A phenylalanine on a loop, just beyond a helix that mixes aromatic side chains with glutamates, distinguishes this site on the regulatory protein RecX from the DPANN group. The binder is a nanobody, numbered sequentially along its chain. All structures and binding outcomes here are computed, and none comes from an experiment.

Target sequence: MKPKSLLEIADFYRKLGYRGTRLREAIQQDEDYQDILKKRAIELKNKFKITPDEKKRYVLSLDDDYEILAKCKQLEKMNLTKEDTEFIEFIKTQLEFDYRKGMIDRVNQLLKKYGK

Starting nanobody: QVQLVESGGGLVQPGGSLRLSCAASGFTFSEHFMSWVRQAPGEGFEWVSSILRSGMTFDGDSAKGRFTTSRDDAKNTLYLQMSNLQPEDTGVYYCATPIGRGTRGGYSSWGQGTQVTVSS

The two are predicted to dock like this:
């Protein structure tokens, strides 16, 4: 038996007429959906080599959060200007809060600057 | 030893304005970014804004268009000018910096906060 995907589960509720907040609430209570999210978090932690201390320190609730942290760690090994070092420090403070507006794009732009 | 002391909070009516200050000492203020963070009663912390060494600012959604963050490096002081305040802005406002003893990155030093209450 093939396991359901996140998209398939969400589509099930959409076909029943769930939209917006009702859809989000239904998904939040769906055990299969939540189990898939939990397994993905474990996979992302391993893929990006997130340490136990980092997992405790940061709010890593989205796939992009793990990628942002890993890319910040990669940049920190390079010889950055003082301004770029400050910016990485700032991005890492945002991982302690649940605010992510535009952060993955900004980290990617910085990596491109340093020849990623 | 890093010290951050917020002031300027108080009670205002909806639509009112306040200017918060954060006096900093124990580090080279001009070499570090500073942030404002707030906490409403019974809520978690919400990032309000940050200002980099250059003076460039980043604003959270709640602050955009209403609050202005500035710094005066000669006075080692961070400011938050708040306008058009609403009841939802009620909370304790903290300044924070990544600098401090026992830090693991992020904001390691926080002030004790200043209360802002917006009520008619």
């Amino acid at each position: 038996m093939k396991p359901k995907s996140l998209l398939e589960i969400a589509d099930f509720y959409r076909k029943l007429g769930y939209r917006g907040t009702r859809l989000r609430e239904a998904i939040q209570q769906d055990e299969d959906y939540q189990d898939i999210l939990k397994k993905r978090a474990i996979e992302l932690k391993n893929k990006f080599k997130i340490t136990p201390d980092e997992k405790k320190r940061y709010v890593l609730s989205l796939d992009d959060d793990y990628e942002i942290l890993a890319k910040c760690k990669q940049l920190e090994k390079m010889n950055l200007t003082k301004e770029d070092t400050e910016f990485i420090e700032f991005i890492k403070t945002q991982l302690e809060f649940d605010y992510r507006k535009g952060m993955i794009d900004r980290v990617n732009q910085l990596l491109k600057k340093y020849g990623k | 030893q890093v010290q951050l002391v917020e002031s300027g909070g108080g009670l205002v009516q909806p639509g009112g304005s306040l200017r918060l200050s954060c006096a900093a000492s124990g580090f080279t203020f001009s070499e570090h970014f500073m942030s404002w963070v707030r906490q409403a009663p019974g809520e978690g912390f919400e990032w309000v804004s940050s200002i980099l060494r250059s003076g460039m600012t980043f604003d959270g959604d709640s602050a955009k268009g209403r609050f202005t963050t500035s710094r005066d490096d000669a006075k080692n002081t961070l400011y938050l000018q708040m306008s058009n305040l609403q009841p939802e802005d009620t909370g304790v406002y903290y300044c924070a910096t990544p600098i401090g003893r026992g830090t693991r990155g992020g904001y390691s030093s926080w002030g004790q906060g200043t209360q802002v209450t917006v009520s008619s």

That phenylalanine, target F97, initially meets binder V37, F45, W47 and Y107. On the helix, target F90 contacts binder F33, W47, S50 and F58.

The first variant changes D to V at position 59 in CDR2 and G to L at position 105 in CDR3, and computed binding goes up. Either residue at 59 only grazes target Y99, while position 105 trades a backbone hydrogen bond to target R57 for packing against F97. This nonpolar contact plausibly helps, though the mutations are not separated here. Both are carried forward.

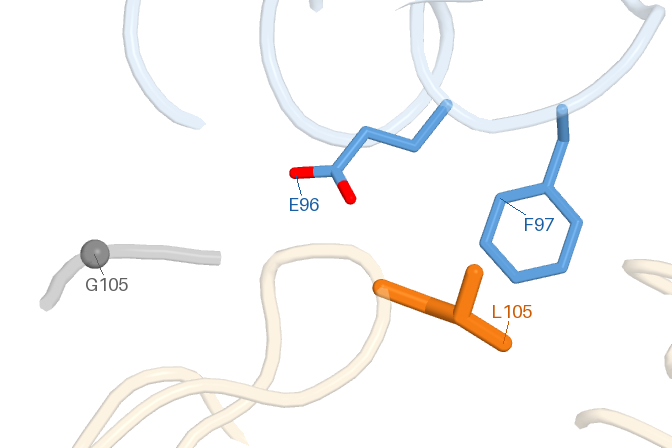
G to L at position 105 beside target E96 and F97, with the old residue gray, the new orange and the target blue. The close-ups each come from a single predicted structure, whose polar contacts are dashed; the text counts only contacts that most of the models share.

Changing R to Y at position 53 in CDR2 scores below the running best. Tyrosine keeps the contacts with target K82 and E86 and adds packing and a hydrogen bond at E83. Losing a positive charge beside these glutamates may outweigh the additions.

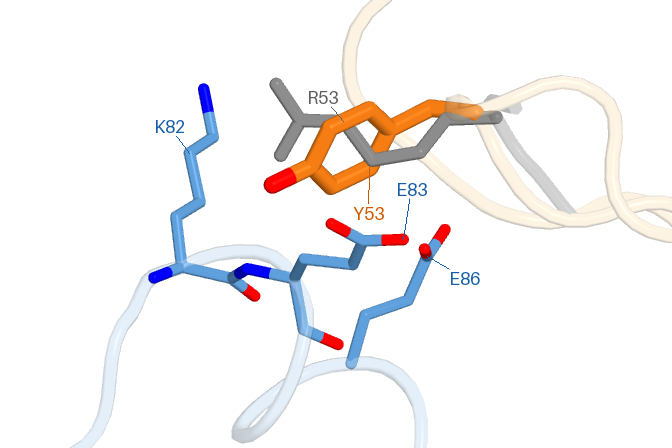
R to Y at position 53, with target K82, E83 and E86.

With S to A at position 50, L to N at position 52 and Y to G at position 107, computed binding drops sharply. Previously, binder S50 and L52 in CDR2 touched target F90, and Y107 in CDR3 rested on target T93. No reliable complex is predicted, so lost nonpolar packing is only a possible cause.

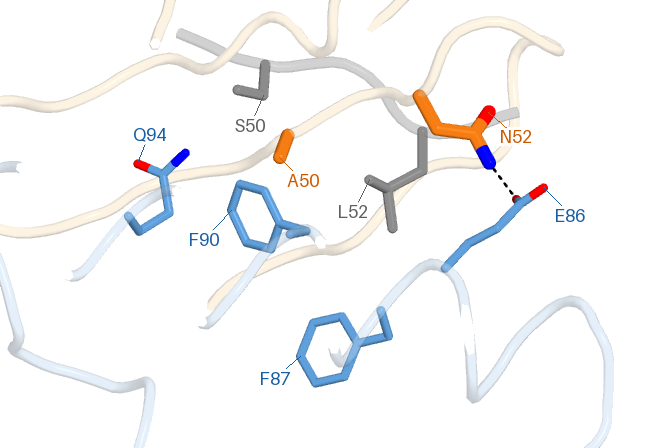
L to N at position 52 and S to A at position 50, near target E86 and F90.

Combining S to Y at position 50, L to I at position 52 and L to F at position 105 scores far below the running best. The old side chains lay against target E86, F90 and F97. Larger rings may crowd these spots, but their placement is uncertain.

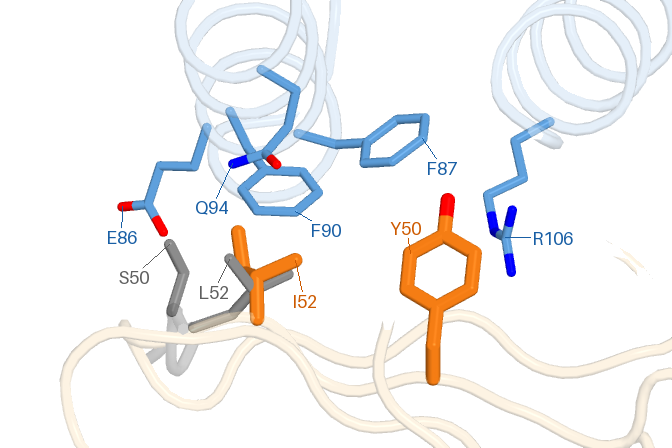
L to I at position 52 and S to Y at position 50, near target E86, F87 and F90.

A variant carrying S to Y at position 50, R to T at position 53 and G to E at position 106 sends computed binding far down, without a dependable pose. Binder G106 in CDR3 had a backbone hydrogen bond to target E96, which might repel a glutamate.

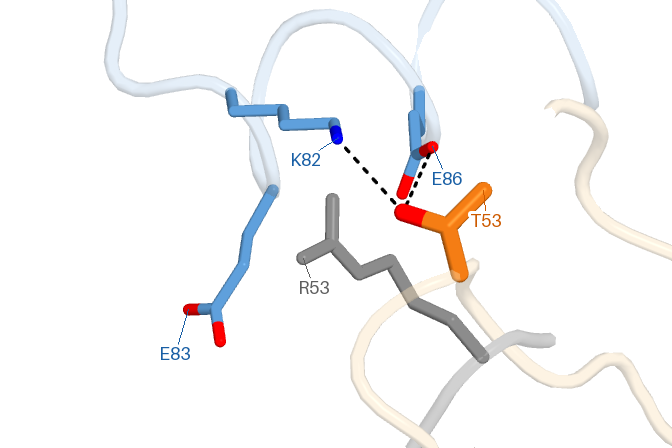
R to T at position 53, with target K82, E83 and E86.

When R to T at position 53 comes with P to K at position 98 and G to K at position 102, computed binding rises. Threonine keeps the backbone hydrogen bond to target E86 and adds another, as suits a hydroxyl beside a carboxylate. In CDR3, K98 forms a salt bridge with target E89 where proline had no stable contact, while position 102 stays unengaged. Binder L52 also reaches target F87, and binder T103 bonds to target R57. All three mutations are kept, with no individual credit possible.

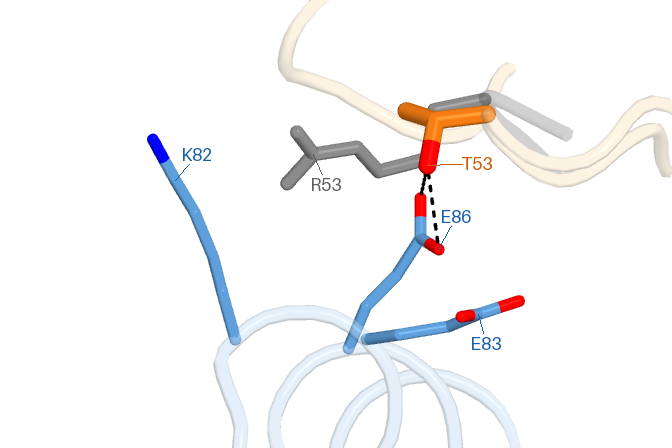
R to T at position 53, beside target K82, E83 and E86.

Pairing S to Y at position 54 in CDR2 with G to H at position 106 lowers computed binding greatly. Tyrosine presses on target E83 and E86 where serine only brushed E83, and histidine adds packing on target E96 and F97. The binder shifts, however, and its F33 loses hold of target E86, suggesting that the bulk displaces existing contacts.

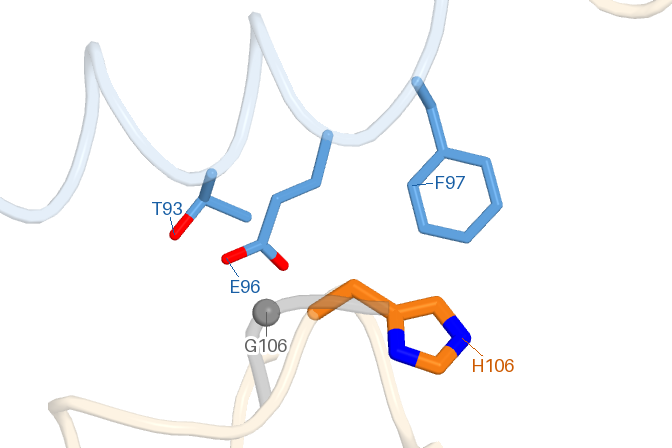
G to H at position 106, with target T93, E96 and F97.

Together, S to N at position 50, G to P at position 106 and Y to G at position 107 score far below the running best, and no trustworthy pose emerges. Glycine removes the ring that covered target T93 and F97, and proline may disturb the backbone bond to target E96.

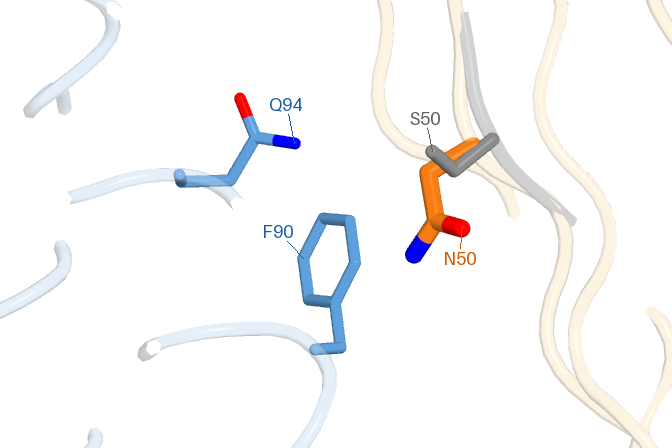
S to N at position 50, overlaid on the earlier pose near target F90 and Q94.

The next variant makes T to R at position 53, M to L at position 56 and K to P at position 98, and computed binding falls steeply. The extra hydrogen bond to target E86 and the salt bridge to E89 disappear, as does the faint contact of CDR2 position 56 with target R106. This supports a role for the two glutamates without isolating it.

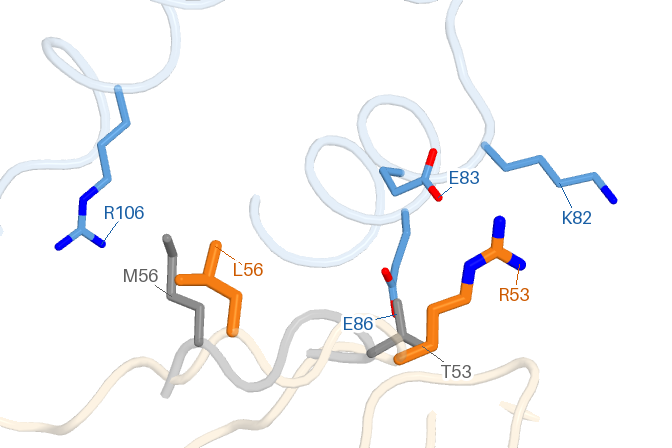
T to R at position 53 and M to L at position 56, with target K82, E86 and R106.

After H to N at position 32 in CDR1 and M to D at position 56, the design scores far below the running best. The original residues only skim target E86 and R106, respectively, and the variant cannot be placed reliably, so the contacts leave this unexplained.

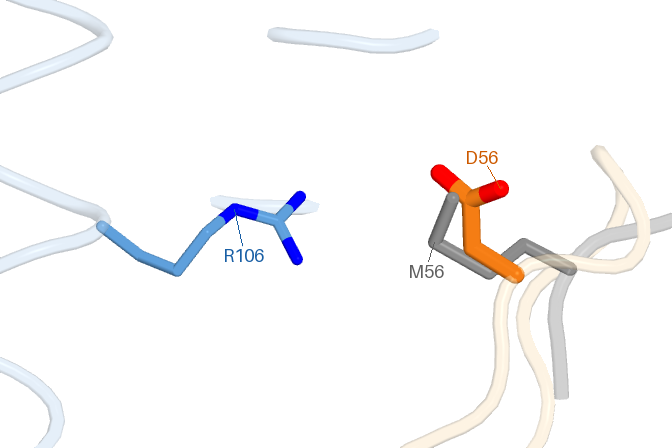
M to D at position 56, with target R106.

Introducing E to K at position 31, F to H at position 33 and S to D at position 54 also brings computed binding down heavily. In CDR1, E31 had paired with target K82, and F33 had spanned target E86, E89, F90 and T93. Charge repulsion and a more polar ring are plausible causes, though no credible pose confirms them.

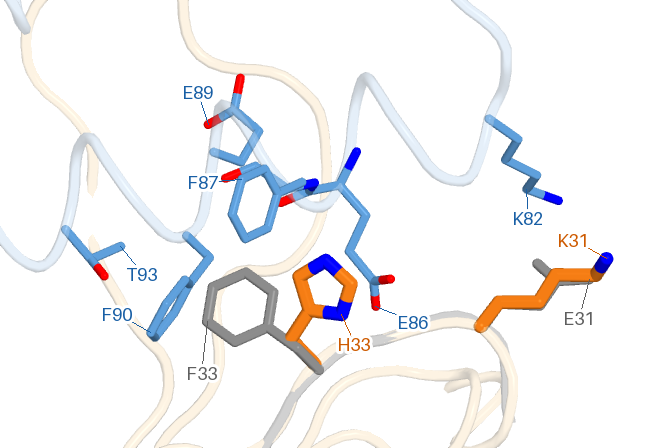
F to H at position 33 and E to K at position 31, overlaid on the earlier pose near target K82, E86 and F90.

On its own, S to G at position 50 scores above the running best and is carried forward. Glycine gives up serine's contact with target F90. Elsewhere, binder F45 gains packing on target F97, and binder T103 and Y107 gain hydrogen bonds to target E96 and Q94, while some contacts with target K82, F87 and R57 lapse. Removing the side chain may let the nanobody settle toward the loop.

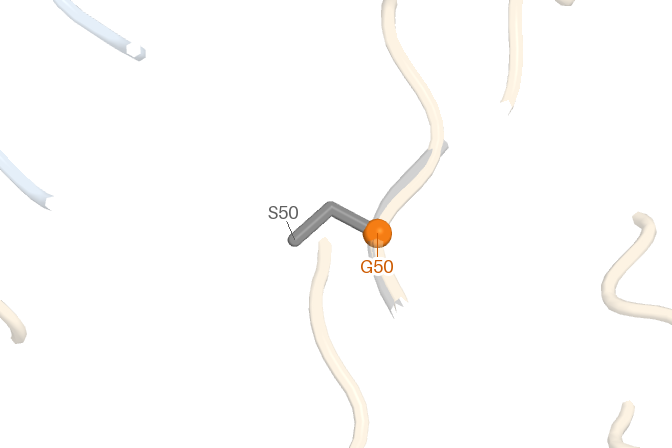
S to G at position 50, with the earlier binder overlaid on the new pose.

Changing L to G at position 105 makes computed binding go down. A backbone hydrogen bond to target E96 replaces leucine's packing against target T21 and F97. This single mutation isolates the leucine's benefit, which probably comes from covering nonpolar surface.

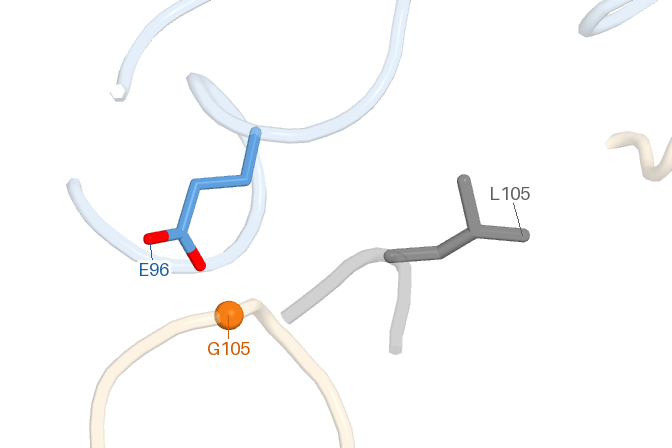
L to G at position 105, with target E96.

A CDR3 variant with L to I at position 105, G to Y at position 106 and Y to A at position 107 scores far below the running best. The new tyrosine takes over target T93 and F97, but positions 105 and 107 disengage. The pose moves, and framework V37, F45 and W47 all leave target F97, so the relocated ring appears a poor substitute.

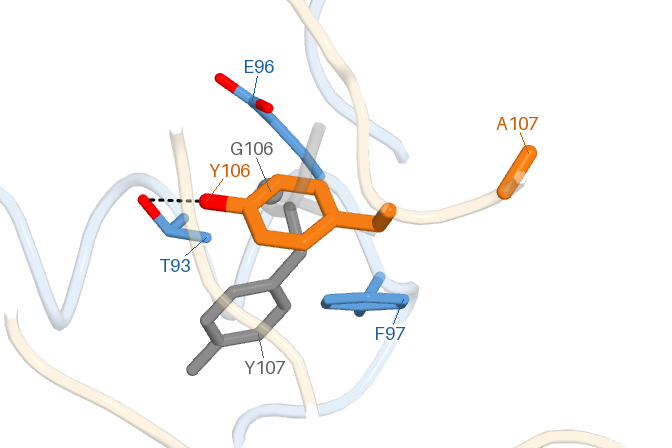
Y to A at position 107 and G to Y at position 106, with target T93, E96 and F97.

With R to D at position 101 in CDR3, computed binding drops a long way. The backbone hydrogen bond to target R57 vanishes, and binder K98 switches its salt bridge from target E89 to E96. Reversing a charge near this acidic helix may reorganize CDR3.

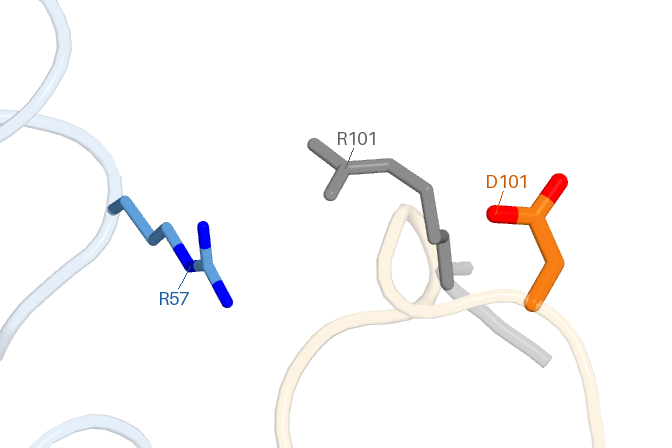
R to D at position 101, with target R57.

The combination of F to Y at position 33, F to L at position 58 and L to A at position 105 scores far below the running best. Tyrosine gains a hydrogen bond to target T93 but loses the backbone bond to E86. Leucine in CDR2 retains target F87, F90 and R106, while alanine no longer reaches target T21 or F97. The binder shifts and its framework releases target F97, which probably contributes.

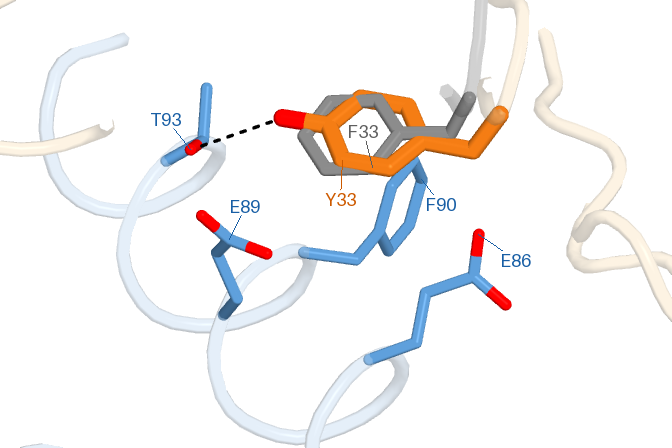
F to Y at position 33, with target E86, E89, F90 and T93.

The overall best design carries G50, T53, V59, K98, K102 and L105. Its computed binding is far above that of the start, and its interface is predicted with moderate confidence.

Final nanobody: QVQLVESGGGLVQPGGSLRLSCAASGFTFSEHFMSWVRQAPGEGFEWVSGILTSGMTFVGDSAKGRFTTSRDDAKNTLYLQMSNLQPEDTGVYYCATKIGRKTRLGYSSWGQGTQVTVSS

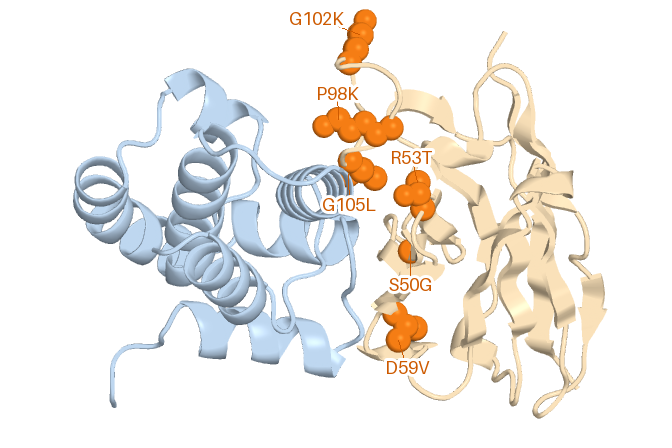
The final complex, with the target pale blue, the binder pale orange and side chains that differ from the start as orange spheres.

The predictions favor nonpolar cover for two target phenylalanines: binder V37, F45, W47, L105 and Y107 around F97, and binder F33, W47, L52 and F58 around F90, with glycine at position 50. They also favor polar partners for the target's glutamates, with a hydroxyl at binder position 53 for E86 and a positive charge at 98 for E89, although these two gain only as part of a group. Arginine is strongly preferred over aspartate at binder position 101. On the less direct evidence of combined mutations, the things to avoid are bulk at binder positions 50, 54 and 106, replacement of binder F33 or Y107, and new contacts that come at the cost of pulling the framework off target F97.